User: The target is CSEP0081, a putative effector protein from Blumeria hordei, and the binder is a 65-residue minibinder.

Target: MKFSNIPEITTILSLFTSLCATQGVNSGNAKYNCSGVIFYSESINASTAMASTINIGSLNGYPAPYPVYGLSGTAPYHLFPMVKDVMVYAGGVVSKFFLIIDINDIEQGMVYVREGYEGYLPCTAM

Starting design: QSASKIRKKMEALQEFYQLAARALEERRENGGGDDDDEVDEELRRLRENFRKVQEILQRQLAAAQ

Computed backbone of the complex, before any changes:
Amino acid sequence: MKFSNIPEITTILSLFTSLCATQGVNSGNAKYNCSGVIFYSESINASTAMASTINIGSLNGYPAPYPVYGLSGTAPYHLFPMVKDVMVYAGGVVSKFFLIIDINDIEQGMVYVREGYEGYLPCTAM
Amino acid sequence: QSASKIRKKMEALQEFYQLAARALEERRENGGGDDDDEVDEELRRLRENFRKVQEILQRQLAAAQ
């Protein structure tokens, strides 16, 4: 289970670094800018996989209902916490950043909360 | 949700963590001495995060079988 269960980390990591270097584009794999905090496609995809696998509300209340209209996906939508730094939310302290998932487990952008503002603010697509 | 779909998502998550860990190891290889302690702590946090994610998904898998 622990570290011995990830014997190929070094090999896979070299591929990831090469992909970032060879992309050479402005943001590379950057997908959302949430008030200056950048979230990358790899983190979005990993968190989507996690959120779509666990039961609604089963992880500290997440995925949690997000009752909005006007997104291009298929309602209902749910929020799942995003973690800065290439990790997936697995419980504990909830950040101010959230991934939006539709009923078909398709990511629909990100939102964040800001001190002094009630509600969610959209992250900017890159 | 089927056990097969859960396993596929677990595999995708494992690949994500493997990529993330390699990026940290390459930072260690390219950095000076000061970065080694920071990389070690970040690797520790990453591996603990992976352990928690695996534990959650293993329970989900057991419930689906």
């Amino acid at each position: 289970m622990k570290f011995s269960n990830i014997p190929e980390i070094t090999t896979i990591l070299s591929l990831f670094t090469s992909l970032c270097a060879t992309q050479g584009v402005n943001s590379g794999n950057a997908k959302y800018n949430c008030s200056g905090v950048i979230f990358y496609s790899e983190s979005i995809n990993a968190s989507t996989a996690m959120a779509s696998t666990i039961n609604i509300g089963s992880l500290n209340g997440y995925p949690a209902p997000y009752p909005v209209y006007g997104l291009s996906g298929t309602a209902p939508y749910h929020l799942f916490p995003m973690v800065k730094d290439v990790m997936v939310y697995a419980g504990g302290v909830v950040s101010k950043f959230f991934l939006i998932i539709d009923i078909n487990d398709i990511e629909q952008g990100m939102v964040y909360v800001r001190e002094g503002y009630e509600g969610y603010l959209p992250c900017t697509a890159m | 949700q089927s056990a097969s779909k859960i396993r596929k998502k677990m595999e995708a998550l494992q690949e994500f963590y493997q990529l993330a860990a390699r990026a940290l190891e390459e930072r260690r290889e390219n950095g000076g001495g000061d970065d080694d302690d920071e990389v070690d702590e970040e690797l520790r946090r990453l591996r603990e995060n992976f352990r928690k994610v695996q534990e959650i998904l293993q329970r989900q898998l057991a419930a689906a079988q």

How does this design sit?

Model: Its two helices cover the target's helical stretch from Glu42 to Thr53 and its loop from Val86 to Ala90. All structures and binding effects here are computed, and would need confirming by experiment. Replacements always refer to the binder, and the starting design is the first running best.

User: Take F16M, R22M and E26V. Binder Phe16 rests against target Glu42, Ala46, Val86 and Met87; the other two make no lasting contact. Is this variant a stronger binder than the running best, or a weaker one?

Model: A far weaker one, by prediction, with no reliable pose. Methionine may fail to replace the ring spanning the target's helix and loop, though three simultaneous replacements leave the blame uncertain.

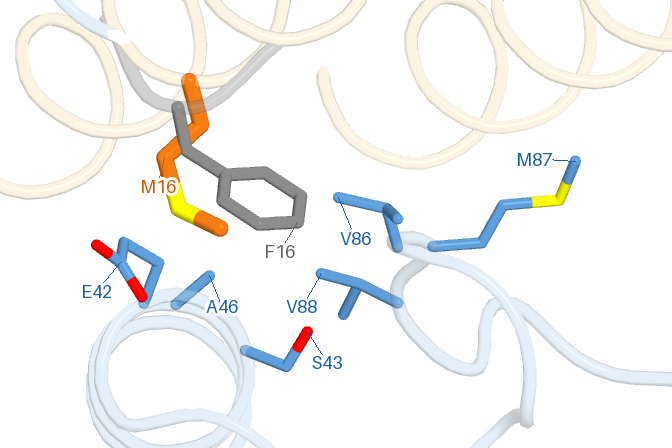
F16M near target Glu42, Ala46, Val86 and Met87, with the old side chain gray, the new one orange and target residues blue. Each close-up shows one of several predicted models, with close polar atoms joined by dashes; the discussion ignores those that don't recur across predictions.

User: Binder Gln18 is free of the target, Ala23 touches the target's own Phe16, and Asn49 meets target Met87 and hydrogen-bonds to its Val88 backbone. Would Q18Y, A23W and N49F disrupt binding?

Model: Yes, predicted binding is severely disrupted, and no convincing placement emerges. Phenylalanine's side chain cannot make that hydrogen bond, which may contribute.

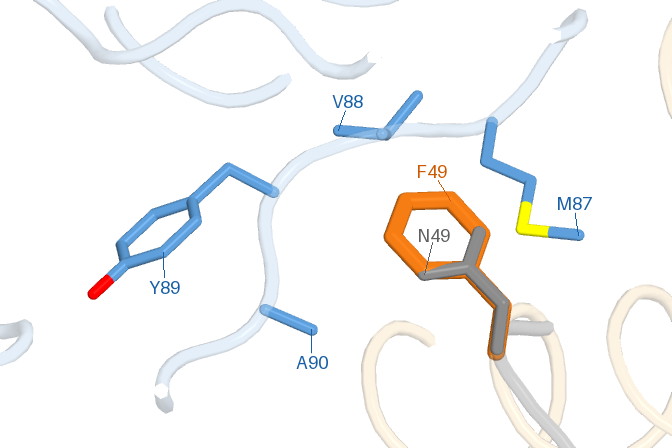
N49F beside target Met87, Val88 and Ala90.

User: Real talk, are F16M, Q18H and A23L bad news for binding? They revisit the binder's central ring, free Gln18, and Ala23 against target Phe16.

Model: Yes, modelled binding suffers badly, and the pose is unresolved. F16M recurring with different companions strengthens the suspicion that the ring matters.

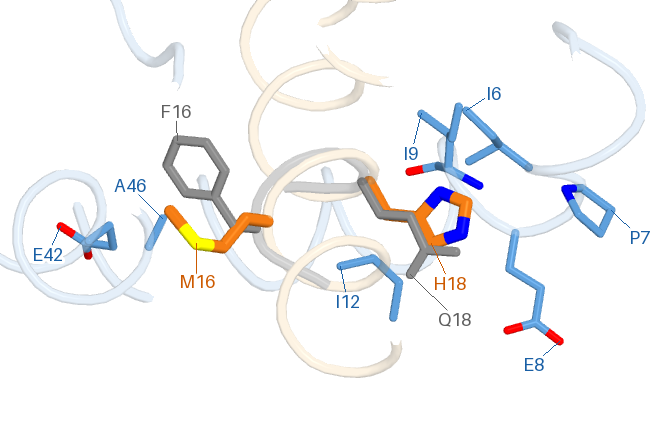
F16M and Q18H with target Ile9, Ile12, Glu42 and Ala46.

User: What would you expect from L13K, E15W and E26T? Only Leu13 has steady partners, target Ala46 and Ala49.

Model: Probably much weaker binding, in a different predicted pose. Binder Lys13 disengages, Trp15 lands on target Ala46, and Thr26 grazes target Tyr40. The nonpolar alanine patch likely suits a charge poorly.

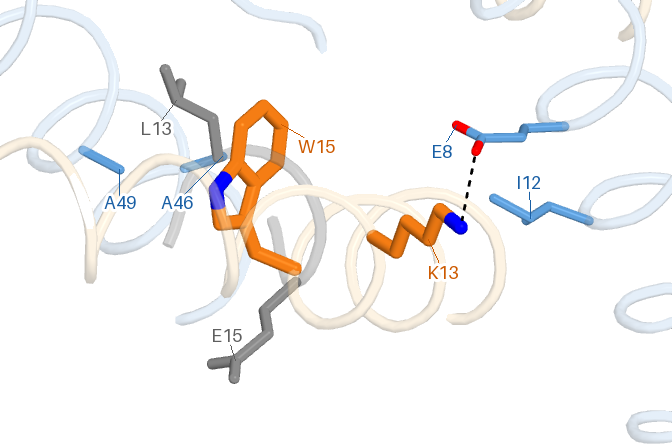
L13K and E15W with target Glu8, Ile12, Ala46 and Ala49.

User: Label F16L, R22Q and V53A as gain, loss or neutral. Besides the central ring and free Arg22, this changes a valine lying against target Met50 and Val88.

Model: A large predicted loss, without a trustworthy pose. Shrinking a hydrophobic side chain on each helix plausibly leaves the interface underfilled.

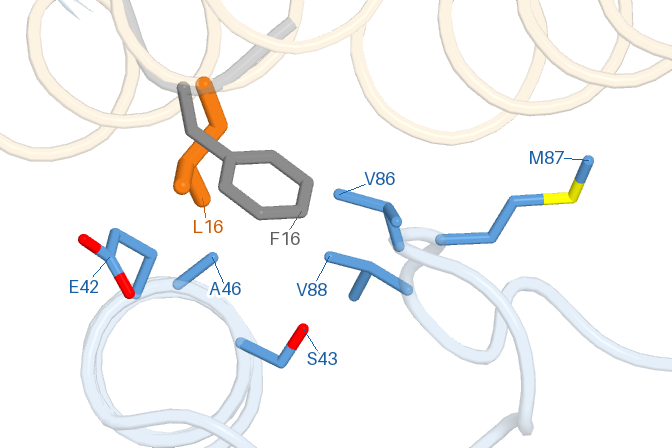
F16L among target Glu42, Ala46, Val86 and Met87.

User: Binder Tyr17 brushes target Val88, while binder Arg51 and Gln54 stay clear. Does the Y17M, R51M and Q54Y variant bind more tightly than the running best?

Model: No, it is predicted to bind far less tightly, with no settled placement. So little original contact does not explain so large a drop.

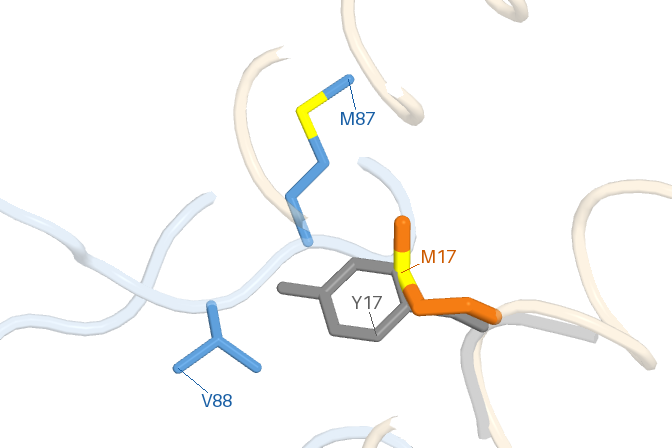
Y17M beside target Met87 and Val88.

User: With I6L, E26L and F50S, only Ile6 starts in contact, against target Thr53. Stronger or weaker?

Model: Neither; predicted binding is about equivalent, so the starting design stays. In a shifted pose, binder Leu6 meets target Phe3, Ser50 bonds to the target's Phe16 backbone, and Lys9 pairs with target Asp105. Losses, including binder Gln1's bond to target Thr53, may offset these gains.

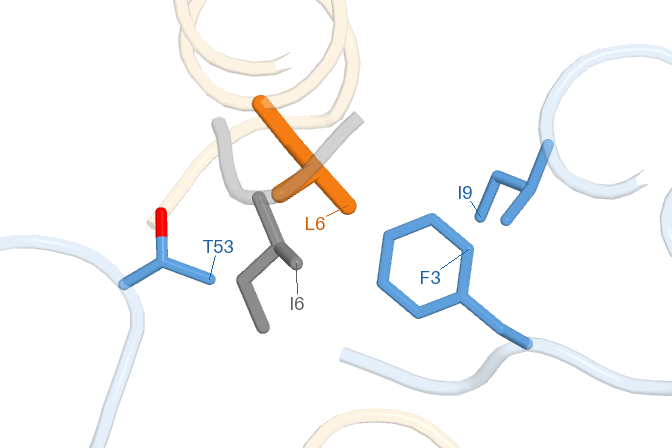
I6L with target Phe3, Ile9 and Thr53.

User: Would A23Q, N49W and Q60T disrupt binding? Ala23 touches target Phe16, while Asn49 and Gln60 bond to the backbone of target Val88 and Thr53, respectively.

Model: Yes, computed binding falls steeply, leaving no dependable pose. Disturbing two backbone hydrogen bonds could unmoor the binder's second helix.

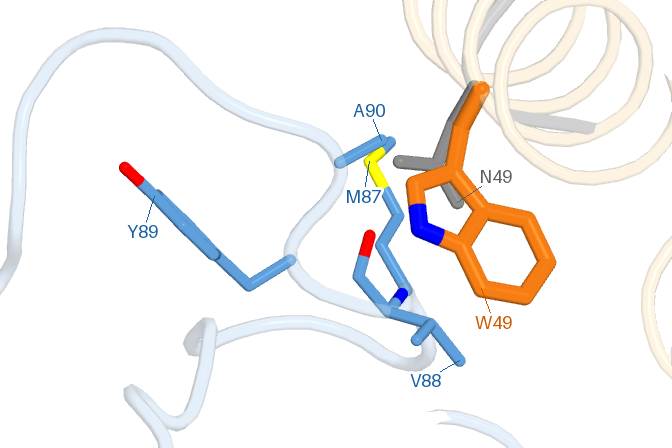
N49W near target Met87, Val88 and Tyr89.

User: Are K9N, E42L and N49S bad news? Binder Lys9 hydrogen-bonds to target Ser52, binder Glu42 skims target Met87, and Asn49 holds the target's Val88 backbone.

Model: Yes, expected binding suffers greatly, and placement is uncertain. Asparagine at 9 and serine at 49 can both hydrogen-bond, but may be too short to reach the old partners.

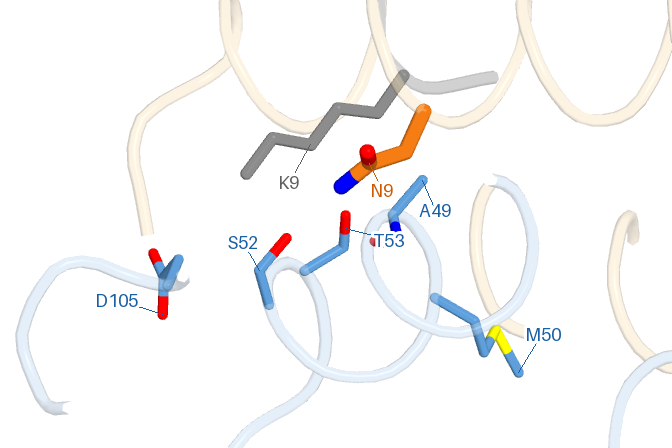
K9N near target Ser52, Thr53 and Asp105.

User: What should K9R, A20K and A23E do to binding, if anything? The old residues contact target Ser52, Val86 and Phe16, in that order.

Model: Probably strengthen it, according to the prediction, so all three enter the running best. The pose shifts, and binder Arg9 keeps the bond to target Ser52 while adding packing against target Thr53 and a salt bridge to target Asp105. Binder Lys20 only grazes the target, and Glu23 sits near the like charge of target Glu42. Arginine's broad, charged tip seems the likeliest help, though it is not tested alone.

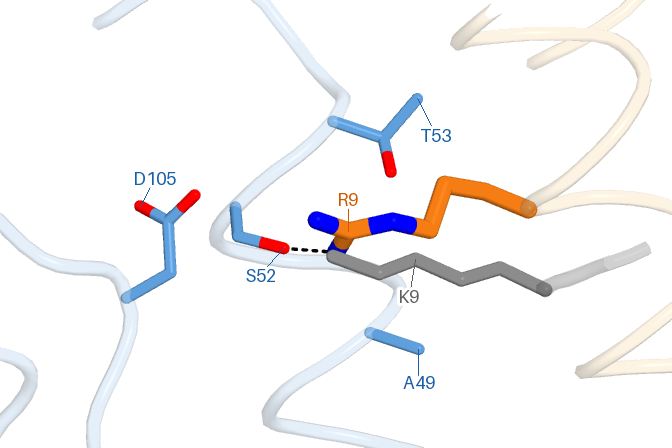
K9R with target Ala49, Ser52, Thr53 and Asp105.

User: Gain, loss or neutral for L13F, E26K and N49H? Leu13 now covers target Ala46, Ala49 and Met50, binder Glu26 is free, and Asn49 bonds to target Val88.

Model: A predicted loss. Binder Phe13 keeps the same partners and His49 keeps the backbone bond, but the pose moves and Arg9 loses target Asp105. The bulkier rings may nudge the helices out of position.

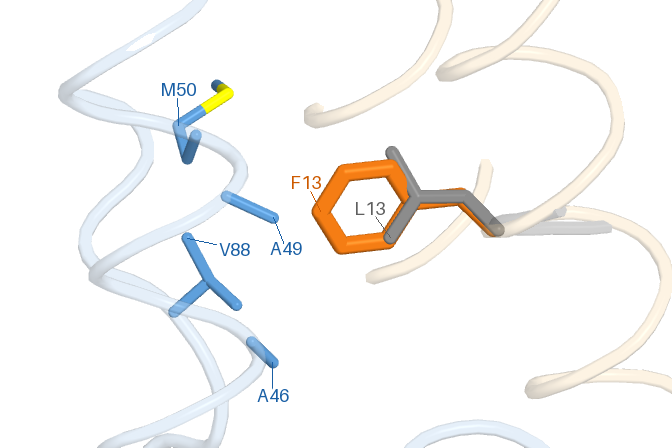
L13F against target Ala46, Ala49 and Met50.

User: Does the Q1Y, N30G and L46T variant bind more tightly? Gln1 hydrogen-bonds to target Thr53 and Asn55, binder Asn30 is free, and Leu46 leans on target Met87.

Model: No, less tightly in the model. Binder Tyr1 lies along target Thr53 to Asn55 without those bonds, and Thr46 loses contact. Either loss could matter, as could glycine loosening the first helix.

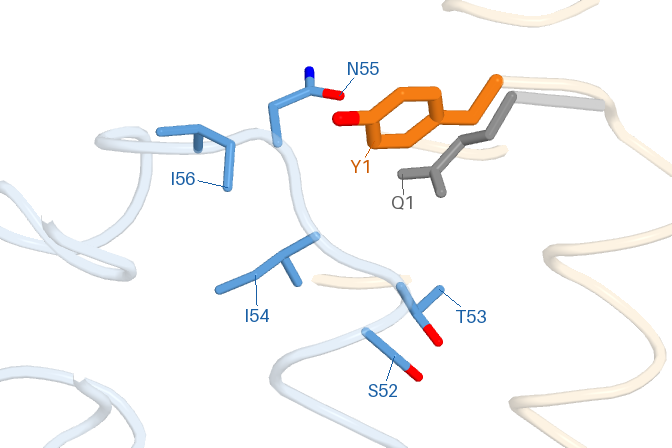
Q1Y beside target Thr53, Ile54 and Asn55.

User: Consider R9K, K20A and N49Q. Arg9 engages target Ser52, Thr53 and Asp105, Lys20 brushes target Ser27 and Met87, and Asn49 bonds to target Val88. Stronger or weaker?

Model: Much weaker, as computed, with no clear pose. Two replacements merely restore starting residues, so suspicion falls on glutamine's extra length at 49, although the reversions may also cost something.

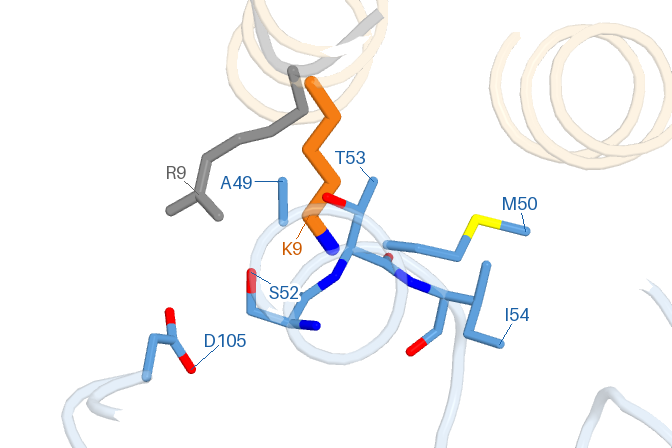
R9K near target Ser52, Thr53 and Asp105.

User: Would K20N, V53E and L57V disrupt binding? Lys20 makes only glancing contact, while Val53 and Leu57 share target Met50 and reach its Val88 and Thr53, respectively.

Model: Yes, the predicted disruption is severe, and no pose is credible. Burying glutamate against methionine and valine is probably costly, and the shorter residue at 57 may leave a gap.

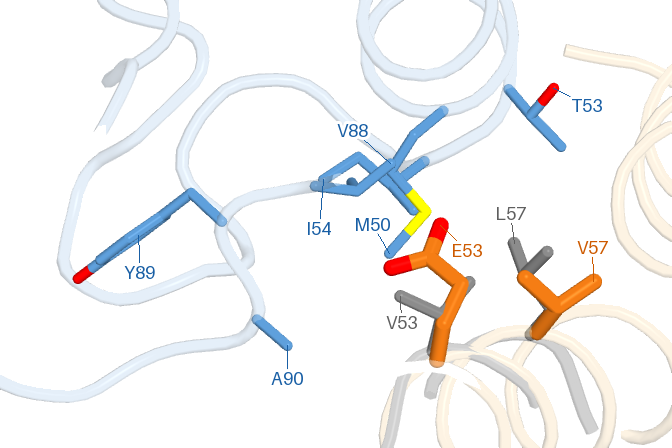
V53E and L57V with target Met50, Thr53 and Val88.

User: Real talk, are I6V, L46A and I56L bad news? Ile6 touches target Thr53, Leu46 target Met87, and Ile56 target Met50, Leu59 and Ala90.

Model: No, the prediction is roughly neutral, and the running best stands. Binder Val6 and Leu56 keep their partners, while Ala46 loses contact. Similar hydrophobic residues seem tolerated at 6 and 56, and leucine at 46 looks dispensable.

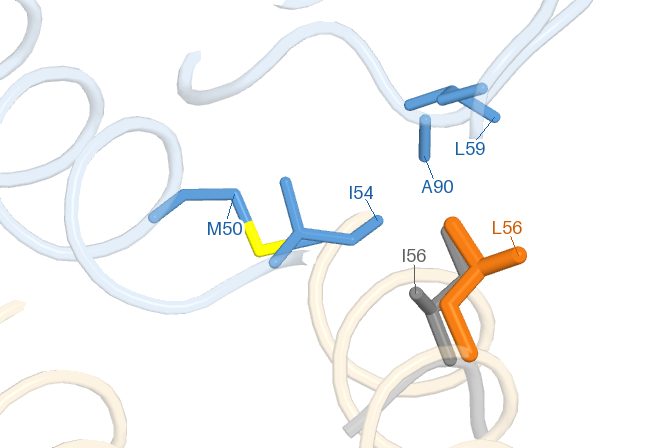
I56L among target Met50, Leu59 and Ala90.

User: What do you expect of L13V, E42L and L46S? Leu13 covers target Ala46, Ala49 and Met50, binder Glu42 now has no steady partner, and Leu46 meets target Met87.

Model: Probably stronger binding; on that prediction, all three join the running best. Binder Ser46 hydrogen-bonds to the backbone of target Val86, which Leu42 brushes, and Val13 touches its old partners only lightly. As the pose shifts, binder Lys20 forms a salt bridge with target Glu42. The new bond and reduced bulk may seat the helices better, but their contributions cannot be separated.

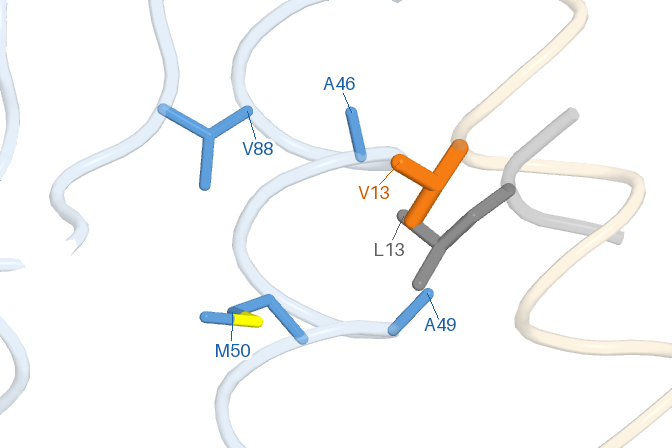
L13V with target Ala46, Ala49, Met50 and Val88.

User: Label K20R, S46Y and N49I as gain, loss or neutral. Lys20 pairs with target Glu42, while Ser46 and Asn49 bond to the backbone of target Val86 and Val88.

Model: A heavy predicted loss, with no reliable placement. Isoleucine's side chain cannot hydrogen-bond and tyrosine is far larger than serine, so both links to the loop probably fail.

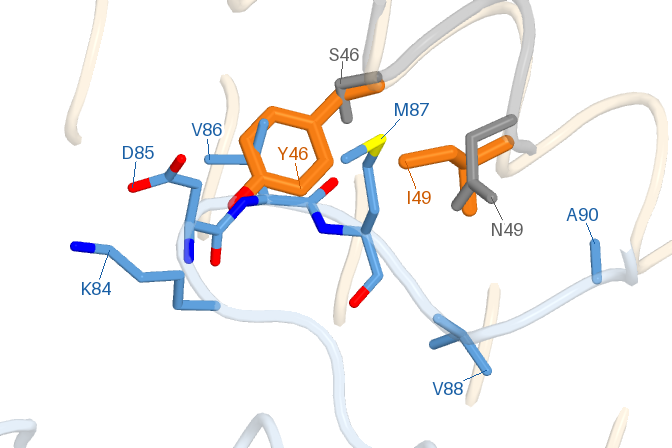
N49I and S46Y along target Val86, Met87 and Val88.

User: Does the R9W, K20R and S46A variant bind more tightly? The old residues provide salt bridges to target Asp105 and Glu42, and the bond to target Val86.

Model: No, far less tightly, by prediction. In a shifted pose, binder Trp9 spreads over target Ala46, Ala49, Met50 and Thr53, Arg20 rests on target Met87, and binder Ala46 disengages. Added nonpolar contact apparently cannot repay the lost polar links.

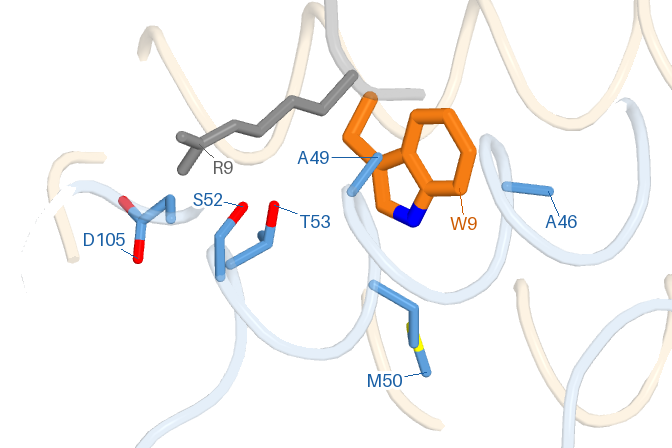
R9W with target Ala49, Met50, Thr53 and Asp105.

User: Which design is best overall, and what does this target want?

Model: The best carries K9R, L13V, A20K, A23E, E42L and L46S. It is predicted to bind far better than the start, with a confidently modelled interface.

Final design: QSASKIRKRMEAVQEFYQLKARELEERRENGGGDDDDEVDELLRRSRENFRKVQEILQRQLAAAQ

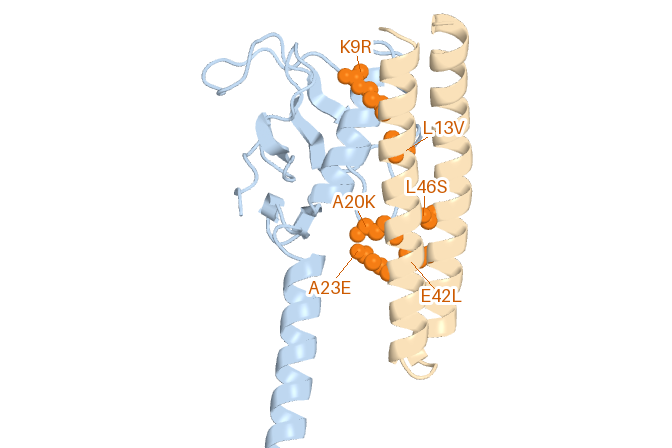
The final complex, with the target pale blue, the binder pale orange and side chains that differ from the start as orange spheres.

Because replacements come in groups, individual preferences remain inferences. The predictions favor a hydrophobic centre: the binder's aromatic Phe16 between the target's helix and loop, Tyr17 against target Val88, and aliphatic residues at binder positions 53, 56 and 57 around target Met50. Position 13 appears to suit a modest nonpolar side chain.

Around that centre, they favor polar groups with the right reach. Binder Arg9 and Lys20 pair with target Asp105 and Glu42, while binder Ser46 and Asn49 hydrogen-bond to the backbone of target Val86 and Val88. Binder Gln1, Ile6 and Gln60 gather around target Thr53. Binder Glu23 is carried along despite a nearby like charge, so it is no proven asset.

The predictions argue against removing the ring at binder position 16, putting charge at 13 or 53, or placing bulky aromatics at 9, 13 or 46. They also favor leaving Asn49 alone, since every variant that replaces it is expected to bind more weakly.